# Editing a Minibinder Against an ArsR Family Regulator

A methionine lay among the helical isoleucines and leucines of a largely hydrophobic site on the target, an ArsR family transcriptional regulator from an unclassified Flavobacterium. All structures and binding outcomes described here were computed, not measured.

Target sequence (possibly a single domain): MLETLITSKTRIRILVKFFINAANNGHLRGLAEELNESTNAIRKELNNLSEAGYLEKEAIQNRISYKANIKHPLFTTLQKIVYQHLGLDAIVEMILDRMGVVNSIMIIGDYANGNDSGTIAVVVVGEALNAEYIDQLAGKIENVIHRKVQFIITQEYSGKGLVIYESDGTGRDLSVTGQKAQKIKVKTD

Starting binder: MSLIDLLFKLKDVRKKLKSKDEKKRAKAKEILRELLKIMANNKFREKIPGEQIFLLKLFIVSQI

Folding the sequences together gives this model.
Amino acid sequence: MLETLITSKTRIRILVKFFINAANNGHLRGLAEELNESTNAIRKELNNLSEAGYLEKEAIQNRISYKANIKHPLFTTLQKIVYQHLGLDAIVEMILDRMGVVNSIMIIGDYANGNDSGTIAVVVVGEALNAEYIDQLAGKIENVIHRKVQFIITQEYSGKGLVIYESDGTGRDLSVTGQKAQKIKVKTD
Amino acid sequence: MSLIDLLFKLKDVRKKLKSKDEKKRAKAKEILRELLKIMANNKFREKIPGEQIFLLKLFIVSQI
């Protein structure tokens, strides 16, 4: 667990803030309010992380703004650690559980380019895909976000898009696990 | 609620979705419905890529 490597809960929260999305920034008082921590605790961690080169500082008007240092040698590694600590990989597995054999999921079209045309087009690339379940899921999310969601089911897709899921590219045999990883729990397959 | 608080709450709720206790699972789904309303407010899209927000919403609706 990440808590055994990093004993400061404040430091973990700051790492999540800045490394989940490098565009995130913040100043001392805003971060203390956002994270519900004392300004002393936040200041200590910001100083430590900045001195170690993980964060950059920029003076903007009357405040110091912090952001992730994307040039740090460990930048991508920290993003991955944060992603895994939040369990975002497990969320994807839970979405895919009932879809079939999914190789990739991409958002395409206007939404992928930052335009809100009122429709979100999603390509699901895979085999033995459960079209009925995917259609029911589309209906559920349309009711929540008030946008049309069009799932496009295919065995191959070579166009451009925002990749939101991609398997390891080889297709894993999930029928094997020495101890039966209970379907998709063990990734050797 | 901050984006960070939401992400950690999702982590905790995800564990409860697999509990053997039906009351814990039902409570978890209720929390997911609340988080979904918060996310629909669009305040979080500027702090996390929009495709990741869509993925989180898709997860929630797949579980409730």

The 64-residue binder had three helices. The first met the target near Val16, Leu86 and that methionine, Met94; the second touched target Val144; and the third lay against target helices and strands. A script chose the edits, all in the binder. Each trial modified the best design so far, the incumbent, and only improvements were carried forward.

## Trial 1. Position 47

When placed in the starting design, p.Lys47Gln shifted predicted binding favorably, giving a new incumbent. This loop residue kept its backbone hydrogen bond to target Asn24, while binder Ile48 gained packing on target Ile20. Removing a positive charge may have helped the loop settle.

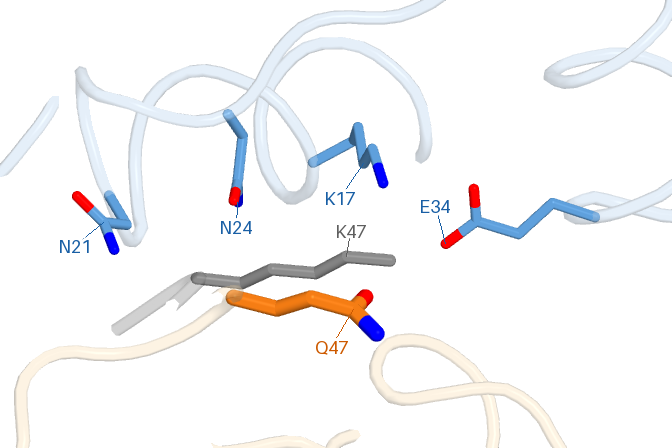
Close-up of p.Lys47Gln near Lys17, Asn21 and Asn24, with the old side chain gray, the new one orange and target residues blue. These views use one predicted model apiece and draw its polar contacts as dashes; the text follows the consensus of the predictions, so the two can differ.

## Trial 2. Positions 47 and 63

The variant with p.Gln47Asn and p.Gln63His was predicted to bind less strongly. The loop's bond to target Asn24 survived, and the histidine in helix 3 packed more closely on target Met94, but binder Gln52 lost target Tyr83. Neither edit could be blamed individually.

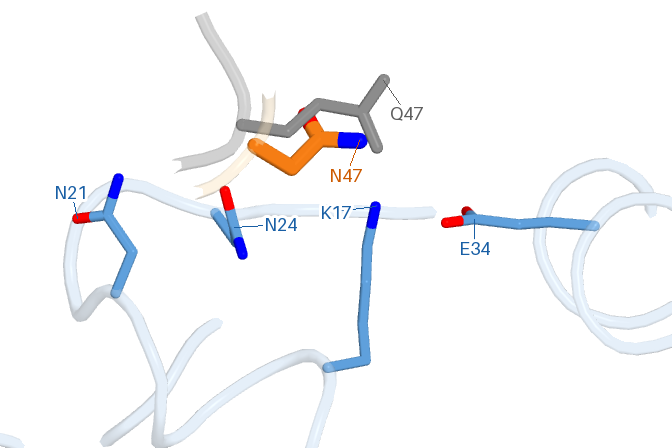
p.Gln47Asn beside target Lys17, Asn21 and Asn24.

## Trial 3. Position 54

The edit p.Phe54Val seemed to hurt modelled binding severely. From helix 3, the phenylalanine had packed on target Ile120, Val122, Ile145 and Val149; valine reached only Ile107. Although still hydrophobic, it was probably too small to fill this pocket.

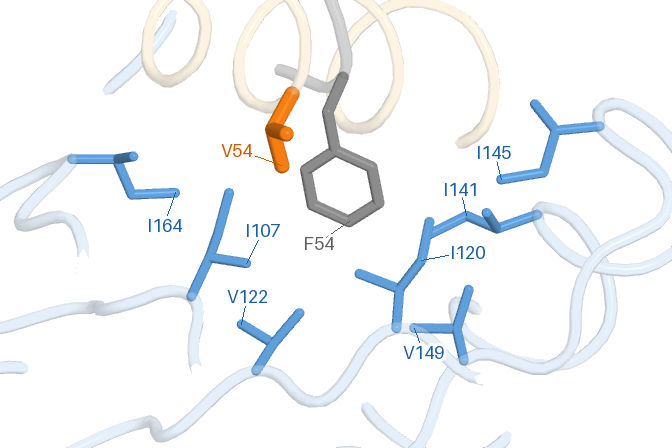
p.Phe54Val among target Ile107, Ile120, Val122, Ile145 and Val149.

## Trial 4. Positions 2 and 14

For p.Ser2Lys with p.Arg14Asn, the computed verdict was a loss. The lysine near the N-terminus packed on target Glu34, which serine had only brushed. In helix 1, however, asparagine gave up arginine's packing on target Ala90 and Met94, perhaps for lack of reach.

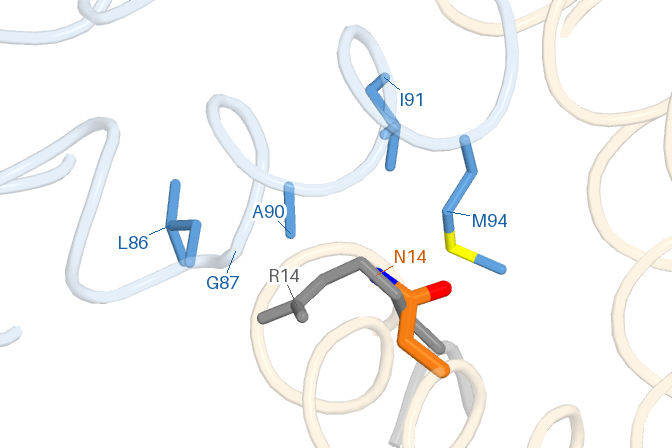
p.Arg14Asn facing target Gly87, Ala90, Ile91 and Met94.

## Trial 5. Positions 56 and 63

Placed together in helix 3, p.Leu56Glu and p.Gln63Glu shifted predicted binding unfavorably. Glu56 packed on target Ile91, Glu63 merely grazed target Met94, and binder Leu10 and Arg14 lost packing in that region. Two new carboxylates plausibly suited this nonpolar surface poorly.

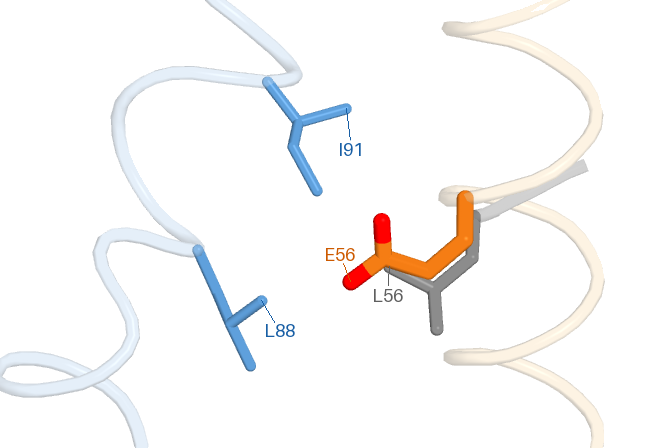
p.Leu56Glu beside target Leu88 and Ile91.

## Trial 6. Positions 5 and 59

The variant carrying p.Asp5Glu and p.Phe59Tyr was expected to bind less strongly. In helix 1, glutamate failed to keep aspartate's salt bridge to target Arg13. In helix 3, tyrosine retained phenylalanine's packing on target Ile91, Met94 and Ile95, but brought a hydroxyl to a hydrophobic patch. Either change could have been responsible.

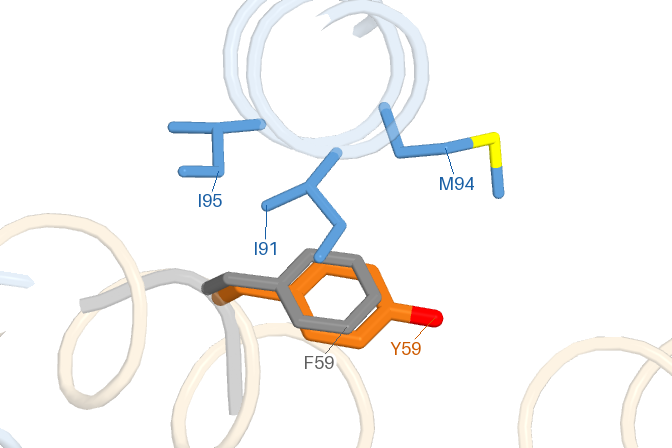
p.Phe59Tyr against target Ile91, Met94 and Ile95.

## Trial 7. Positions 48 and 58

Combining p.Ile48Leu with p.Leu58Glu appeared to harm predicted binding greatly. Loop residue 48 still packed on target Ile20. In helix 3, Glu58 lost leucine's contacts with target Ile141 and Phe151, gaining salt bridges to target Arg98 and Lys140 and a hydrogen bond to Tyr133. These bonds may not have repaid the cost of stripping water from a charge, though the edits were not separated.

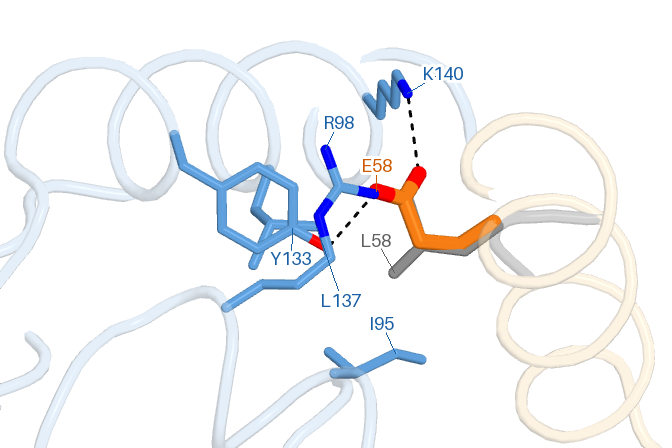
p.Leu58Glu near target Arg98, Tyr133, Leu137 and Lys140, with the old binder laid onto the new pose.

## Trial 8. Position 48

For p.Ile48Ser, the computed verdict was a large loss. The complex could no longer be modelled with confidence. Isoleucine's packing on target Ile20 had probably anchored the loop, a role that a small polar side chain could not fill.

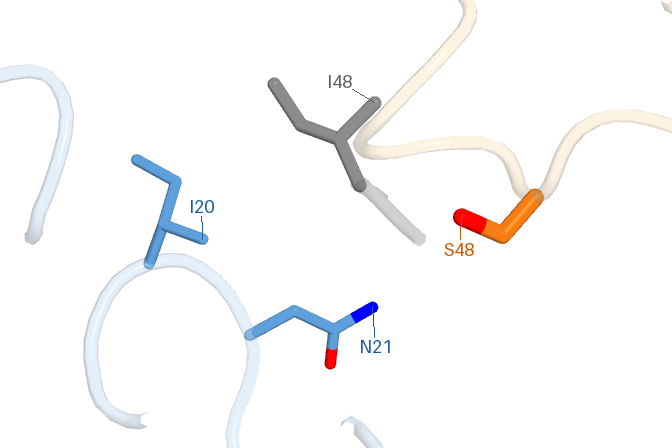
p.Ile48Ser near target Ile20 and Asn21, with the variant laid onto the earlier pose.

## Trial 9. Position 4

Introducing p.Ile4Trp left predicted binding about where it was, so the incumbent stayed. This helix 1 residue kept target Val16, Lys17 and Leu35, lost Arg13, and added Ile20 and a hydrogen bond to Glu34. Meanwhile, binder Lys11 lost its hydrogen bonds to target His85. Gains and losses apparently cancelled.

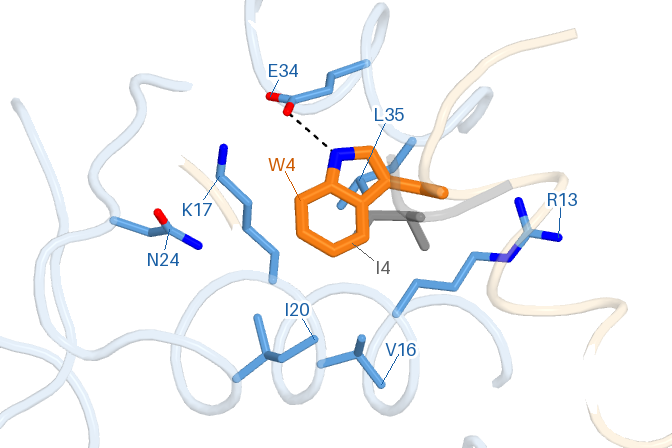
p.Ile4Trp among target Val16, Lys17, Ile20, Glu34 and Leu35.

## Trial 10. Position 36

The p.Leu36Trp variant was predicted to bind far less strongly. From helix 2, tryptophan kept leucine's contact with target Val144 and also reached Ile145, which binder Phe54 ceased to touch. Binder Lys11 also lost a hydrogen bond to target His85. The bulky ring may have disturbed the surrounding fit.

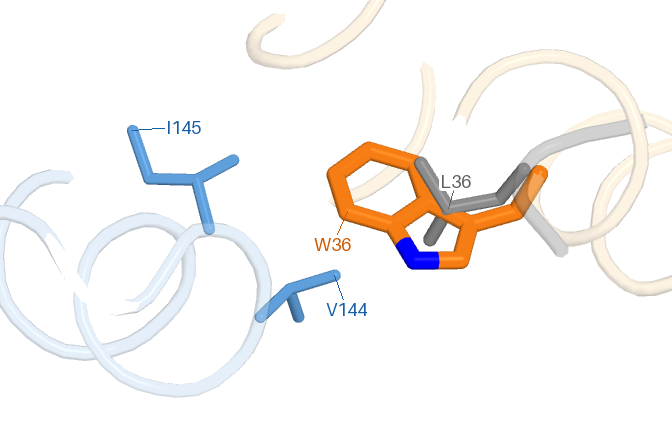
p.Leu36Trp against target Val144 and Ile145.

## Trial 11. Positions 14 and 36

Together, p.Arg14Asn and p.Leu36Ile seemed to hurt modelled binding. Isoleucine preserved the contact with target Val144, whereas asparagine only skimmed target Ala90 and Met94. This second setback involving Asn14 suggested that arginine's length mattered, although that edit was never tested alone.

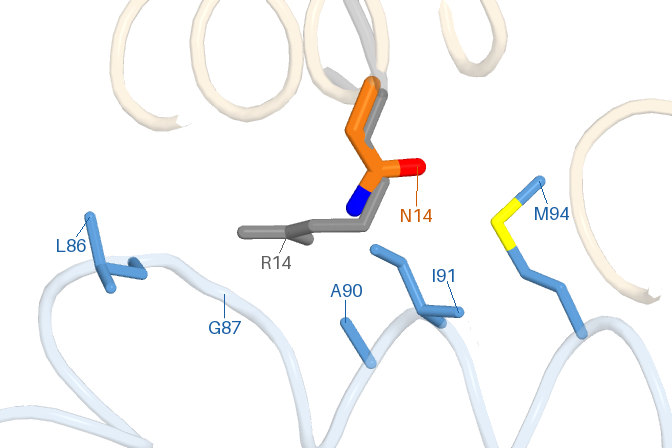
p.Arg14Asn near target Gly87, Ala90, Ile91 and Met94.

## Trial 12. Position 54

For p.Phe54Lys, the computed verdict was a heavy loss. No reliable binding arrangement emerged. Lysine had the length that valine lacked, but presumably its charge was unwelcome in the pocket around target Ile120 and Val149.

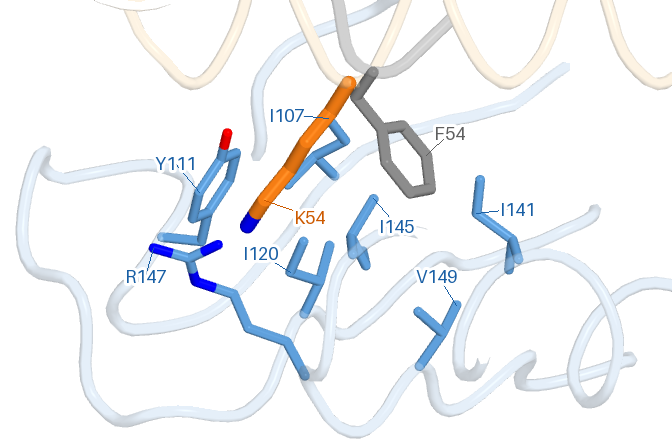
p.Phe54Lys near target Ile120, Ile145 and Val149, with the variant laid onto the earlier pose.

## Trial 13. Positions 7 and 58

Adding p.Leu7Tyr and p.Leu58Ala left predicted binding essentially unchanged, and neither was kept. In helix 1, tyrosine retained target Leu86 and gained Ile20. Alanine kept only target Ile141, giving up Ile95, Leu137 and Phe151. Either position 58 tolerated a small nonpolar residue, or the tyrosine compensated.

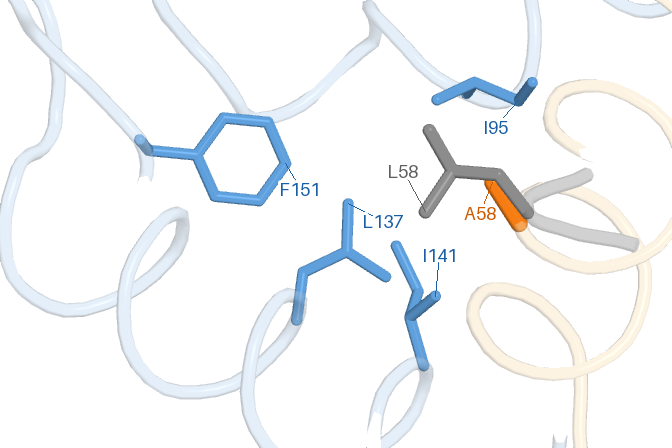
p.Leu58Ala among target Ile95, Leu137, Ile141 and Phe151.

## Trial 14. Positions 4 and 50

The variant with p.Ile4Val and p.Gly50Leu was expected to bind more strongly and became the incumbent. Valine kept isoleucine's contacts with target Arg13, Val16, Lys17 and Leu35. In helix 3, leucine replaced glycine's backbone hydrogen bond to target Tyr111 with packing on Tyr111 and Leu162. The added hydrophobic contact offered a plausible explanation, but neither edit was isolated.

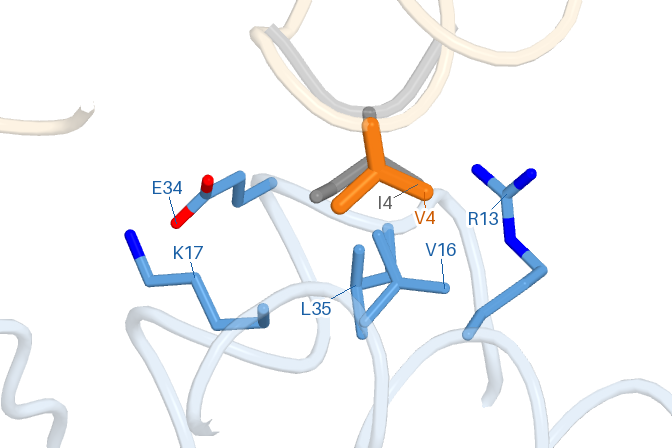
p.Ile4Val beside target Arg13, Val16, Lys17 and Leu35.

## Trial 15. Positions 48 and 61

Pairing p.Ile48Val with p.Val61Pro appeared to damage modelled binding badly. The binder shifted, the shorter loop residue lost target Ile20, and position 61 lost target Lys140 and Ile141. Proline, which lacks a backbone amide hydrogen, may have distorted helix 3, and the weaker loop contact may also have contributed.

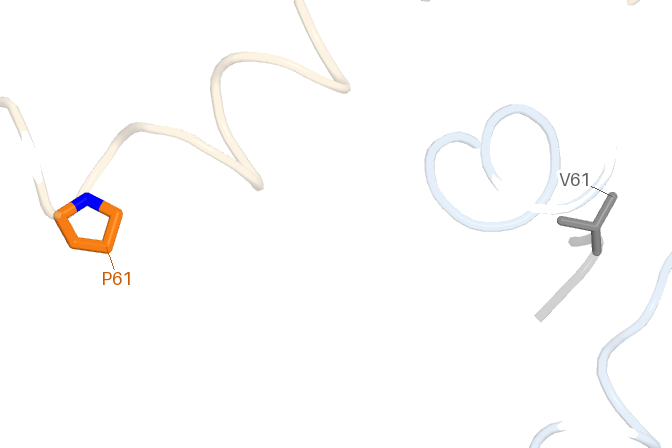
p.Val61Pro, with the old binder laid onto the new pose and no target residue close enough to draw.

## Trial 16. Position 58

For p.Leu58Arg, the computed verdict was a large loss. The model could not place the binder confidently. Together with the glutamate and alanine variants, this suggested that the pocket around target Ile95 and Phe151 tolerated charge less readily than empty space.

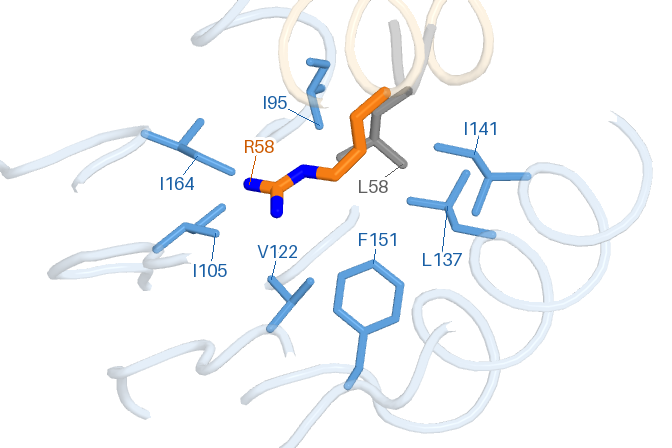
p.Leu58Arg near target Ile95, Leu137, Ile141 and Phe151, with the variant laid onto the earlier pose.

## Trial 17. Positions 46 and 55

Placed in the incumbent, p.Glu46Gly and p.Leu55Ala shifted predicted binding favorably, and both were kept. Glycine preserved the loop's backbone hydrogen bond to target Asn21. In helix 3, alanine surrendered leucine's packing on target Val92, Ile95 and Ile164, while binder Gln52 gained target Leu88. The contacts did not readily explain the improvement.

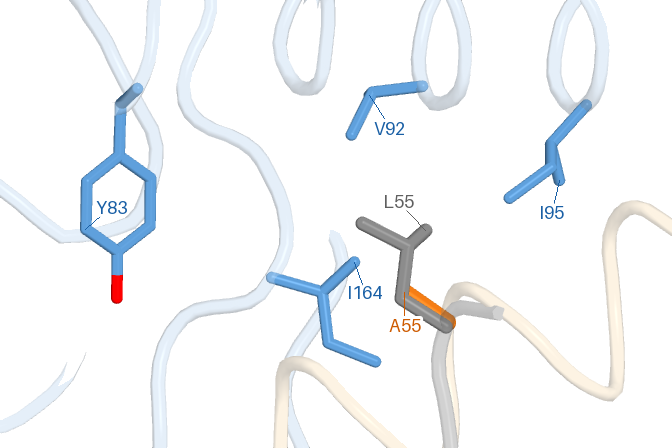
p.Leu55Ala near target Val92, Ile95 and Ile164.

## The resulting design

The best design overall carried p.Ile4Val, p.Glu46Gly, p.Lys47Gln, p.Gly50Leu and p.Leu55Ala. It was predicted to bind far better than the start, with a confidently modelled interface.

Final binder: MSLVDLLFKLKDVRKKLKSKDEKKRAKAKEILRELLKIMANNKFRGQIPLEQIFALKLFIVSQI

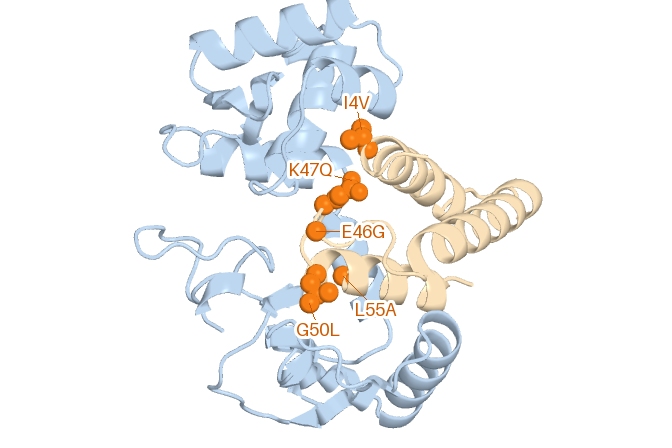
The final complex, with the target pale blue, the binder pale orange and side chains differing from the start as orange spheres.

## What the target wanted

The predictions favored a binder held mainly by hydrophobic side chains of suitable size. The clearest requirements were a large nonpolar residue, phenylalanine, at binder position 54 for the pocket around target Ile120 and Val149; isoleucine at 48 against target Ile20; and an uncharged, nonpolar residue at 58. Glutamine was favored at 47. On evidence from paired edits only, so were leucine at 50, glycine at 46 and alanine at 55, along with retaining binder Asp5, Arg14 and Phe59. Position 4 accepted both small and large hydrophobic residues.

The predictions disfavored charge at binder positions 54 and 58, shrinking 54, serine at 48 and tryptophan at 36. Less certainly, they argued against proline at 61 and acidic residues at 56 and 63. Extra contacts, even salt bridges, did not by themselves signal stronger predicted binding.